# Reshaping a nanobody against an MmcQ/YjbR family protein

A leucine on one of the target's helices is the landmark of this site, surrounded by side chains from the nanobody's CDR3 and framework. The target is an MmcQ/YjbR family DNA-binding protein from Desulfovibrio. Nothing here is measured: every structure and every outcome is computed.

Target sequence: MPARGAILAYVREKFGTEPEYPWARYPHYAVLRHQQGRKWYALIMDVPPDRLGLAGDGPVEIINLKSDGALDLLISGTPGILPAYHMDKRHWVSILLDGGITPEELFALIDASHALTGGRAGGPRRHRMPLAK

Starting nanobody: ELQLVESGGGLVQAGGSLTVSCAASGRISGIWILAWSRQAPGKERELVAGIRSNGTIFYADTVKGRFTISRDNAKNTLYLQMNSLKPEDTAMYYCAAVPFSTSGGGSISYYWGQGTQVTVSG

Predicted complex (target, then binder):
């Protein structure tokens, strides 16, 4: 199962990404964005499981990734892939890091999100920042 | 580039069975996701069944217990065996593949066939 540290090492090596932590109240929320421009391609969060409709105690880690509708259809049966949490559900998905996804599968989805967001520099941001509970 | 060609569709009586096939122009072993979807007139396309590279198989609730997805890696062919067919199963059935590479590229491509029509008469 991919750990946060493995994800951060992967994106640093492959894309040169350093994580950003823009919210003091959420010190573990990591934004991954392109070196050029300002588009996010991923957001790592720790959220209460009841916010995701899940049972259990203690926060769970998710990564939010950009997707498209054709890909969403094809991956919708995959364990641990959920409708986007606090992101535009038409264009993002949430992935449980402990939900059975392999590192190989997750890195492919991260690469796809990076490619989908890797247009020319800076379009307007459309995704809301997560709200405190 | 992977090409997918479906075949085996046709007209079948309710309660009957039919197998549709999807021939791929290249190797299907190791492809991350192989899937069947369908689209009925006036409806959105929906996932029917899929098989992942790790062997995990999933089905839509509407077909679970009636349909079986399988593959023959030697023939590069994906199958959907459909039993106990209902008029509601009438649709164009599309094969799909999501290959991915972890070496060098990392991009995800997804490919669709042109579809094969399955019509279930009541």
């Amino acid at each position: 199962m991919p750990a946060r540290g493995a994800i951060l090492a992967y994106v640093r090596e492959k894309f040169g990404t350093e994580p950003e932590y823009p919210w003091a109240r959420y010190p573990h929320y990591a934004v991954l964005r392109h070196q050029q421009g300002r588009k996010w391609y991923a957001l790592i969060m720790d959220v209460p499981p009841d916010r995701l409709g899940l049972a259990g105690d203690g926060p769970v880690e998710i990564i939010n990734l950009k997707s498209d509708g054709a890909l969403d259809l094809l991956i919708s049966g995959t364990p641990g892939i959920l409708p986007a949490y606090h992101m535009d559900k038409r264009h993002w998905v949430s992935i449980l890091l402990d939900g059975g996804i392999t590192p190989e599968e997750l890195f492919a989805l991260i690469d796809a999100s990076h490619a989908l967001t890797g247009g020319r520099a800076g379009g307007p941001r459309r995704h809301r920042m997560p709200l405190a509970k | 580039e992977l090409q997918l060609v479906e075949s085996g569709g046709g007209l079948v009586q309710a309660g009957g069975s039919l197998t549709v096939s999807c021939a791929a122009s290249g190797r299907i072993s190791g492809i991350w996701i192989l899937a069947w979807s369908r689209q009925a007139p006036g409806k959105e396309r929906e996932l029917v069944a899929g098989i992942r590279s790790n062997g995990t198989i999933f089905y839509a609730d509407t077909v679970k217990g009636r349909f079986t997805i399988s593959r023959d890696n030697a023939k590069n062919t994906l199958y959907l065996q459909m039993n106990s067919l209902k008029p509601e199963d009438t649709a164009m059935y599309y094969c799909a593949a999501v290959p991915f590479s972890t070496s060098g590229g990392g991009s995800i491509s997804y490919y669709w066939g042109q579809g094969t029509q399955v019509t279930v008469s009541g």

Numbering runs sequentially along each chain, without an antibody scheme. Target residues are always labelled as such, and the rest belong to the binder.

That leucine, target Leu74, meets Ala96, Val98, Tyr110 and Trp112. Trp32 and Ile33 cover target Ile75, while Arg52 forms a salt bridge with target Glu105. Each candidate is made from the baseline, meaning the best design so far, and compared with it.

## 1. p.Thr56Glu + p.Phe58Trp

In CDR2, Thr56 has no lasting contact and Phe58 lies against target Gly77. The pair is modeled together and appears to enhance binding, so it becomes the baseline.

Glu56 reaches target Pro79, Trp58 stays on target Gly77, and Arg52 gains a hydrogen bond to the backbone of target Gly100. Fuller coverage of these loops may help, though this candidate cannot divide the credit.

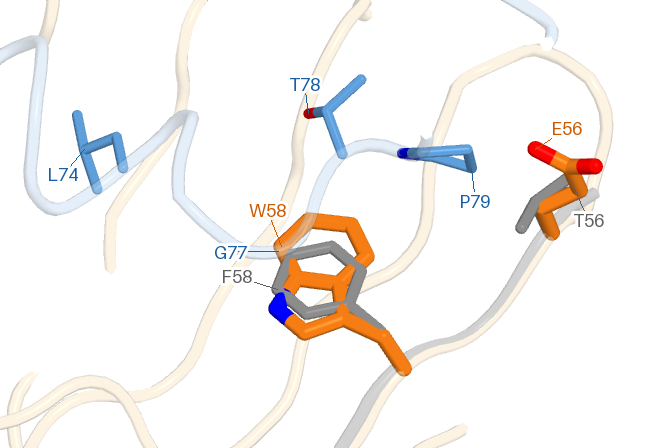
p.Thr56Glu + p.Phe58Trp near target Leu74, Gly77, Thr78 and Pro79, with the old binder laid onto the new pose (old side chains gray, new orange, target blue). These views use one predicted model apiece and draw its polar contacts as dashes; the discussion ignores those that don't recur across predictions.

## 2. p.Ser107Gly + p.Ser109Val

In CDR3, Ser107 hydrogen-bonds to the backbone of target Gly123, while Ser109 has no regular partner. Judged against the baseline, these substitutions confer diminished predicted binding and are dropped.

Gly107 only grazes the target, and Val109 meets target Arg125. The binder slips, with Trp32 and Ile33 moving from target Ile75 to target Leu74, which Ala96 releases. That rearrangement probably outweighs the new contacts.

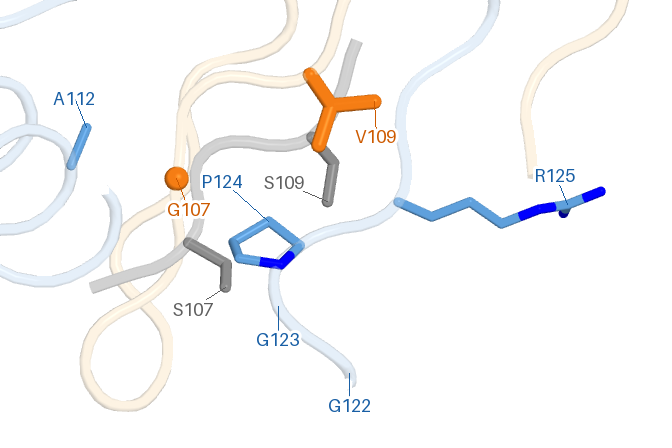
p.Ser107Gly + p.Ser109Val beside target Ala112 and Gly122 through Arg125.

## 3. p.Ser107Gly

This substitution removes only the hydroxyl of Ser107, the partner of target Gly123. It should make binding about the same, and the baseline stands.

Gly107 skims target Gly122 through Pro124. Hydrogen bonds from Arg52 and Gly106 disappear, while Tyr94 gains target Pro130 and Tyr111 gains target His127. The gains and losses plausibly cancel.

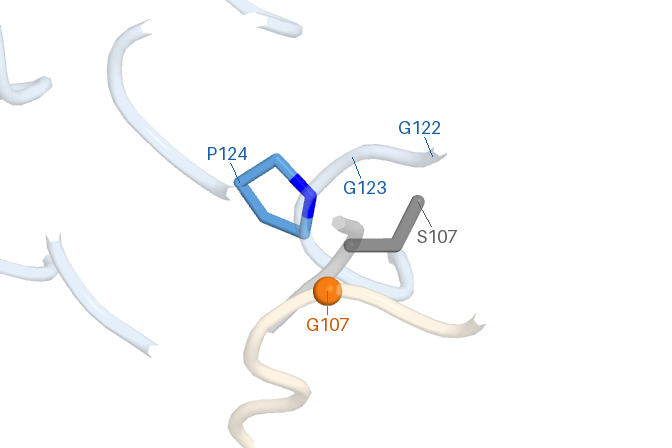
p.Ser107Gly beside target Gly122, Gly123 and Pro124.

## 4. p.Ser29Phe + p.Gly106Glu

Ser29 in CDR1 has no stable contact, and Gly106 in CDR3 shares a backbone hydrogen bond with target Ala112. This candidate's predicted affinity sinks below the baseline's, so it is set aside.

Neither new side chain engages the target, and CDR1 again leaves target Ile75. Glycine may permit a backbone shape that glutamate resists, but its effect is not isolated.

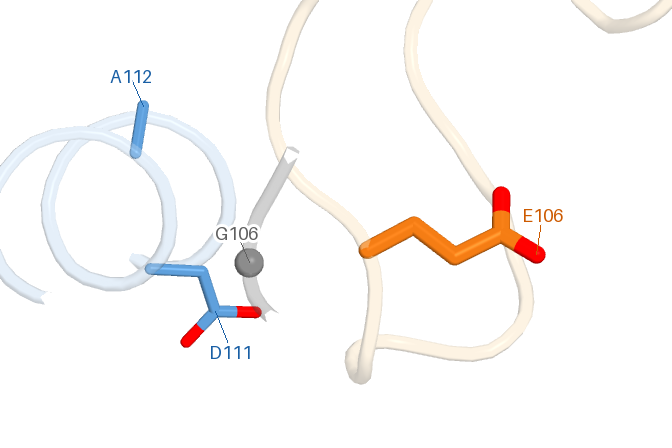
p.Gly106Glu beside target Asp111 and Ala112.

## 5. p.Phe100His + p.Ser109Tyr

Phe100 in CDR3 rests against target Glu104 and Glu105, while Ser109 is unengaged. With these substitutions, computed affinity falls, and neither is kept.

Neither replacement finds a lasting partner. Losing the phenyl ring's contact with the helix is a likely cost, since histidine is smaller and more polar, though Tyr109 may contribute.

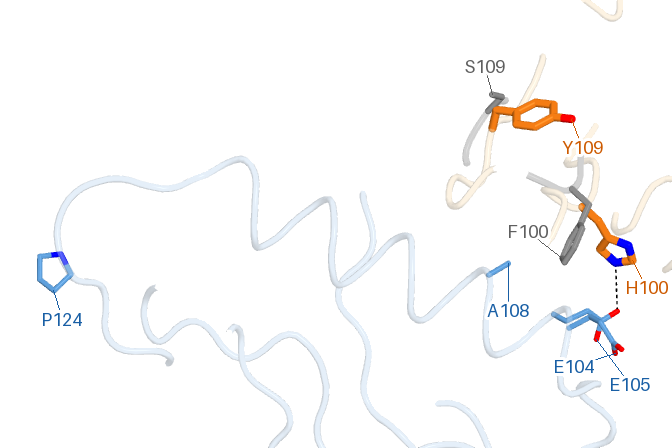
p.Phe100His + p.Ser109Tyr with target Glu104, Glu105, Ala108 and Pro124.

## 6. p.Trp32Gly + p.Ser109Met

Trp32 in CDR1 touches target Ile75 and Leu109 and hydrogen-bonds to target Glu105, whereas Ser109 holds nothing. The pair leaves the binder's predicted hold roughly as it was and is not adopted.

Gly32 hardly reaches target Glu105, and Met109 brushes target Arg126. Phe100 picks up target Leu109, perhaps compensating, but the contacts do not fully explain why losing so large a ring is tolerated.

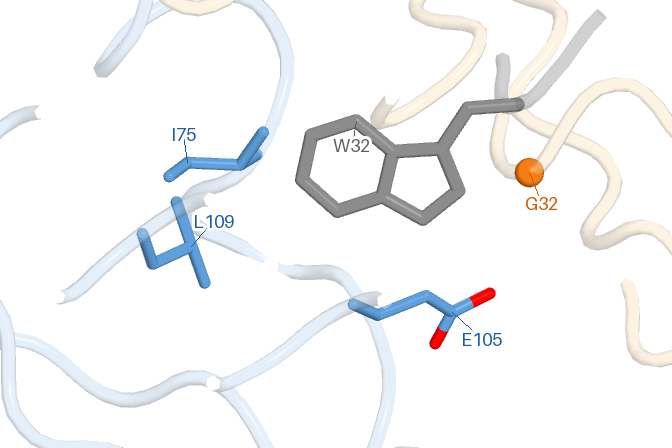
p.Trp32Gly with target Ile75, Glu105 and Leu109.

## 7. p.Arg52Val + p.Ser107Leu

Arg52 in CDR2 touches target Thr78, bonds to the backbone of target Gly100 and pairs with target Glu105. Ser107 bonds to target Gly123. As modeled, replacing both appears to impair binding severely, and the candidate is discarded.

The binder can no longer be placed reliably. Valine has neither arginine's reach nor its charge, a plausible cause, although Leu107 could also interfere.

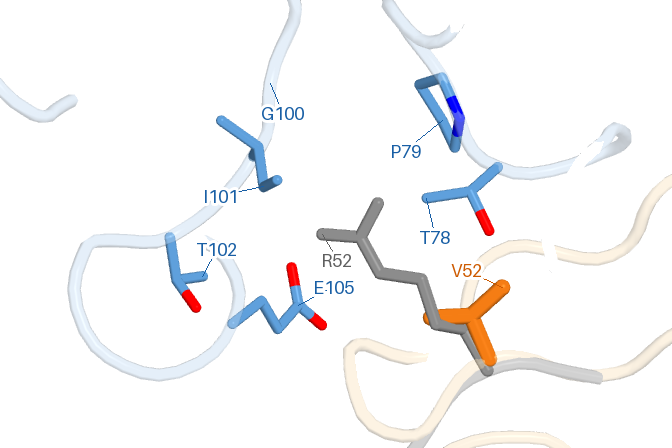
p.Arg52Val laid onto the earlier design's pose, near target Thr78, Pro79, Gly100 and Glu105.

## 8. p.Ala35Val + p.Tyr110Ile

Ala35 in CDR1 lightly touches target Leu74. Tyr110 in CDR3 covers target Ala70 and Leu74 and hydrogen-bonds to target Asp68. Against the baseline, the pair confers poorer predicted binding and is dropped.

Val35 meets target Leu73, Ile110 meets target Gly69, Ala70 and Leu73, and CDR1 slides off target Ile75. Either the lost tyrosine hydrogen bond or crowding at position 35 could be responsible.

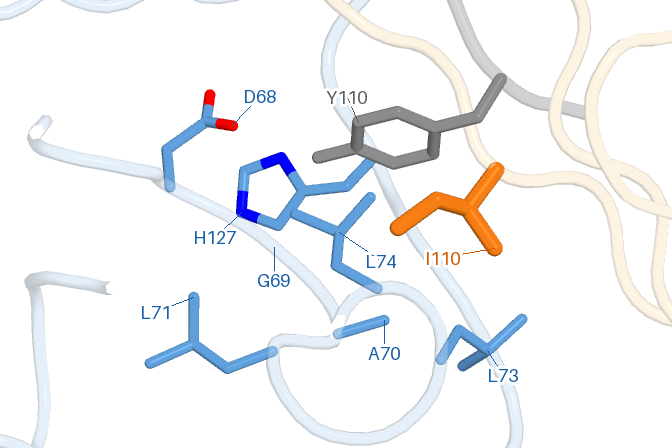
p.Tyr110Ile among target Asp68, Gly69, Ala70, Leu73 and Leu74.

## 9. p.Ser103Asp + p.Ser107Gly

Ser103 in CDR3 has no consistent partner, and Ser107 bonds to target Gly123. Adding these substitutions should make binding tighter, and both enter the baseline.

Asp103 makes no lasting contact, Gly107 grazes target Asp111, and Gly106 loses its bond to target Ala112, so the contacts do not explain the gain. Because p.Ser107Gly alone is about neutral, aspartate probably matters, at least alongside glycine. Attraction to the target's arginine-rich tail is one possibility.

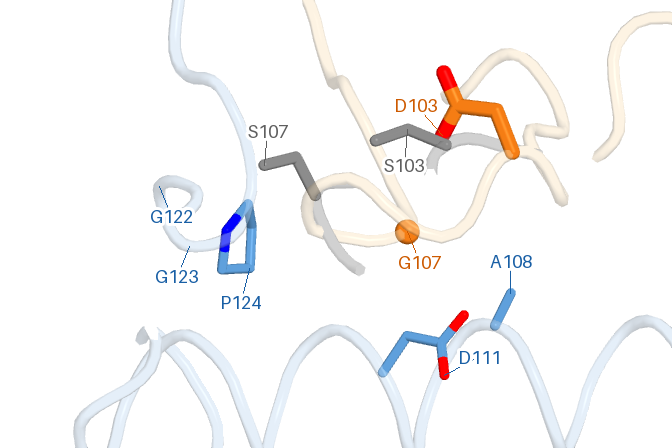
p.Ser103Asp + p.Ser107Gly with target Ala108, Asp111 and Gly122 through Pro124.

## 10. p.Arg52Glu + p.Asp103Ile

Arg52 lies along target Thr78 and Pro79 and pairs with target Glu105, while Asp103 is free. This candidate's affinity probably sinks far below the baseline's in the prediction, and it is rejected.

No trustworthy pose emerges. Glu52 would put like charges where a salt bridge was, and both arginine replacements point the same way, though each comes with a second substitution.

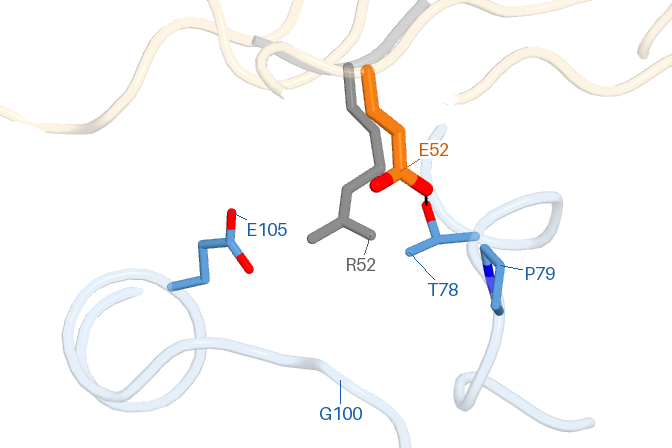
p.Arg52Glu with target Thr78, Pro79, Gly100 and Glu105.

## 11. p.Ile108Val

Ile108 in CDR3 sits against target Leu71, Ala108 and Leu109. With valine there, predicted affinity rises, and this becomes the baseline.

Val108 keeps target Leu71 and Ala108 but gives up target Leu109. A side chain one carbon smaller may let the loop settle more comfortably, although no new contact accounts for the gain.

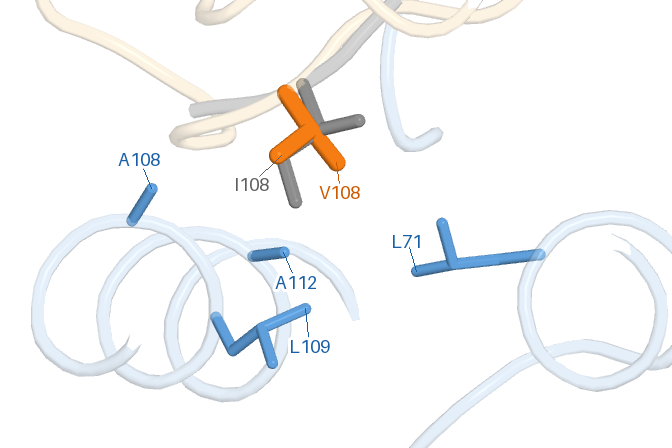
p.Ile108Val among target Leu71, Ala108, Leu109 and Ala112.

## 12. p.Tyr110Glu

Tyr110 hydrogen-bonds to target Asp68 and lies across target Ala70, Leu71 and Leu74. Glutamate leaves the modeled hold looser, so tyrosine stays.

Glu110 bonds to the backbone of target Ala70 and touches target Leu73 as the binder moves off target Ile75. Like isoleucine earlier, it loses target Asp68 and Leu74, suggesting that this spot suits a ring tipped with a hydroxyl.

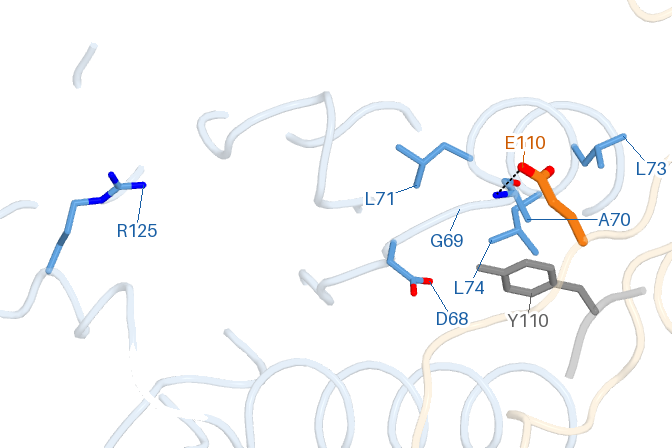
p.Tyr110Glu among target Asp68, Ala70, Leu71, Leu73 and Leu74.

## 13. p.Ser109Val

Ser109 has no persistent contact in the baseline. Valine is modeled here alone, appears to impair binding greatly, and is not kept.

Val109 just reaches target Arg126, and the binder repositions, separating Ala96 from target Leu74 and Phe100 from target Ala108. Since methionine is tolerated in candidate 6, branching close to the backbone seems a likelier problem than size.

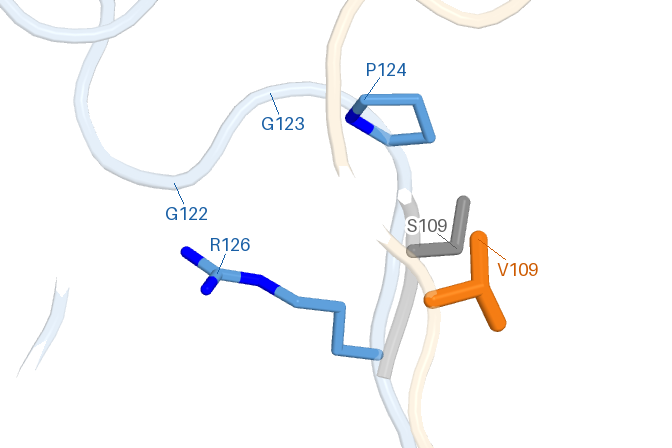
p.Ser109Val near target Gly122, Gly123, Pro124 and Arg126.

## 14. p.Glu56Thr

Glu56, in glancing contact with target Pro79, reverts to the starting residue. Judged against the baseline, this confers diminished predicted binding, so glutamate remains.

Thr56 finds no partner, and Arg52 loses its bond to target Gly100. Glu56 may help indirectly, by positioning that arginine.

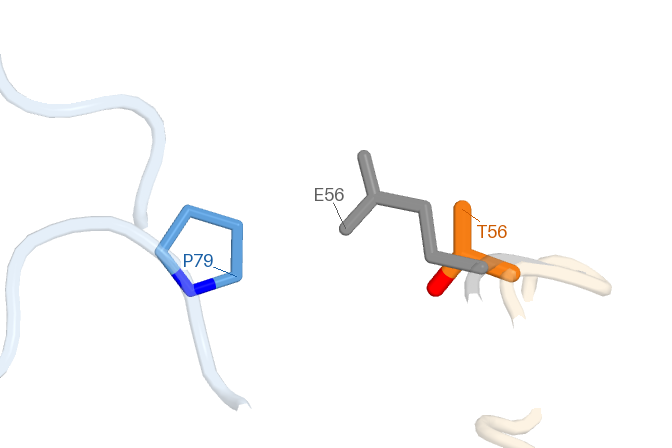
p.Glu56Thr beside target Pro79.

## 15. p.Ala35Tyr

The methyl group of Ala35 only just meets target Leu74. Putting tyrosine here is expected to make binding much weaker, and alanine is retained.

Tyr35 presses on target Leu74, but the binder is displaced: Ile33 loses target Ile75, Arg45 loses target Leu73, and Arg52 loses target Pro79. Together with the valine in candidate 8, this suggests there is little spare room.

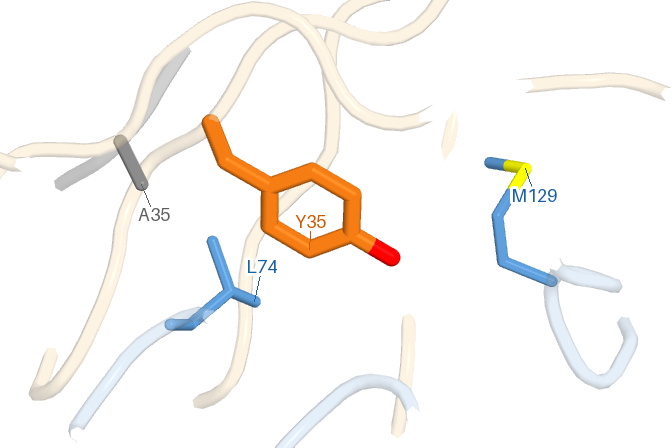
p.Ala35Tyr with target Leu74 and Met129.

## 16. p.Asp103Thr + p.Gly107Ala

Asp103 has no fixed partner, and Gly107 skims target Ala108, Asp111 and Ala112. This candidate's computed affinity drops far below the baseline's, and it is discarded.

Neither replacement holds the target, and Arg52 leaves target Pro79, despite new contacts for Trp58 and Val108. Lost negative charge or reduced loop flexibility could explain it, but the contacts cannot decide.

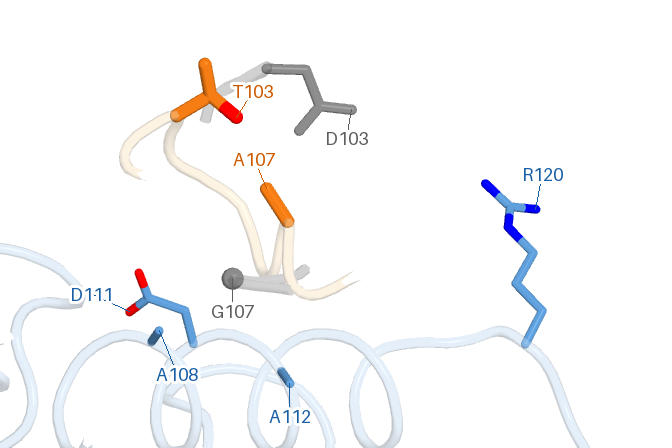
p.Asp103Thr + p.Gly107Ala with target Ala108, Asp111, Ala112 and Arg120.

## 17. p.Glu56Tyr + p.Gly106Ser

Glu56 brushes target Pro79, and in this baseline Gly106 again has its backbone bond to target Ala112. With both replaced, predicted affinity falls sharply, so the baseline stands.

Tyr56 takes up target Pro79 while Arg52 loses it, and Ser106 merely grazes target Pro124 in an altered pose. Tyrosine may disturb the arginine, and serine may reshape CDR3.

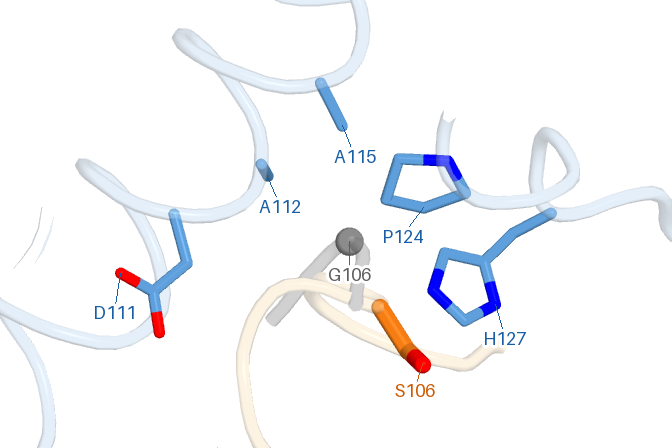
p.Gly106Ser with target Asp111, Ala112, Ala115, Pro124 and His127.

## 18. p.Ser53Asn + p.Pro99Val

Neither Ser53 in CDR2 nor Pro99 in CDR3 consistently touches the target. The pair leaves the predicted hold tighter, and both substitutions are kept.

Asn53 lightly meets target Glu105, Val99 remains unengaged, and Val108 loses target Ala108. These contacts explain little. Removing proline may relax CDR3, but neither substitution is tested alone.

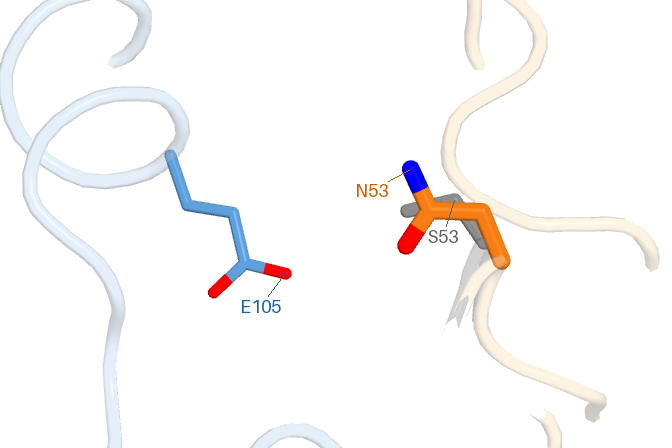
p.Ser53Asn beside target Glu105.

## The resulting design

Candidate 18 is the best overall, with predicted binding far better than the starting nanobody's. It carries p.Ser53Asn + p.Thr56Glu + p.Phe58Trp + p.Pro99Val + p.Ser103Asp + p.Ser107Gly + p.Ile108Val.

Final sequence: ELQLVESGGGLVQAGGSLTVSCAASGRISGIWILAWSRQAPGKERELVAGIRNNGEIWYADTVKGRFTISRDNAKNTLYLQMNSLKPEDTAMYYCAAVVFSTDGGGGVSYYWGQGTQVTVSG

Its interface is confidently modeled and extends along the target's tail. Target Arg125 forms a salt bridge with Asp103 and backbone hydrogen bonds with Val108 and Tyr110, while framework residues Arg45 and Trp112 meet target Met129 and Pro130.

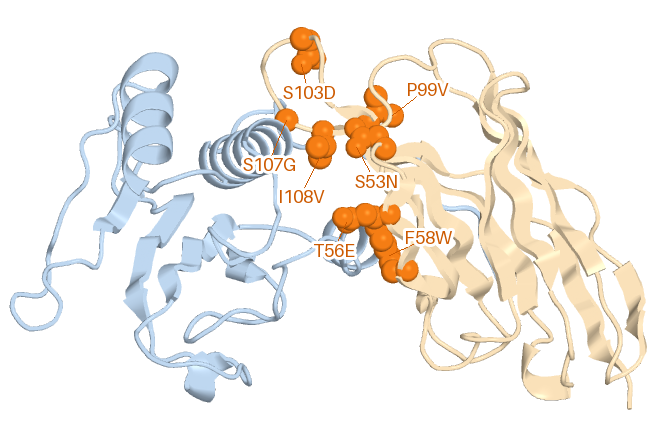
The whole final complex, with the target pale blue, the binder pale orange and side chains that differ from the start as orange spheres.

## What this target wants

The predictions favor a close hydrophobic fit around target Leu74, supplied by Ala96, Val98, Tyr110 and Trp112, with Ile33 on target Ile75. Position 35 is best kept small, and tyrosine at 110 provides both a ring and a bond to target Asp68. Phenylalanine appears useful at 100, whereas Trp32 can be lost in at least one combination.

In CDR2, they favor a long, positive side chain at 52 facing target Glu105, supported by glutamate at 56, with an aromatic ring at 58. In CDR3, they favor an acid at 103, glycines at 106 and 107, and a compact valine at 108, though much of this evidence comes from paired substitutions.

They disfavor bulk at 35, removing the positive charge at 52, valine at 109 and loss of the ring at 110. Above all, they favor keeping the binder seated, since every candidate that moves it from its pose is predicted to bind more weakly, even when it gains contacts.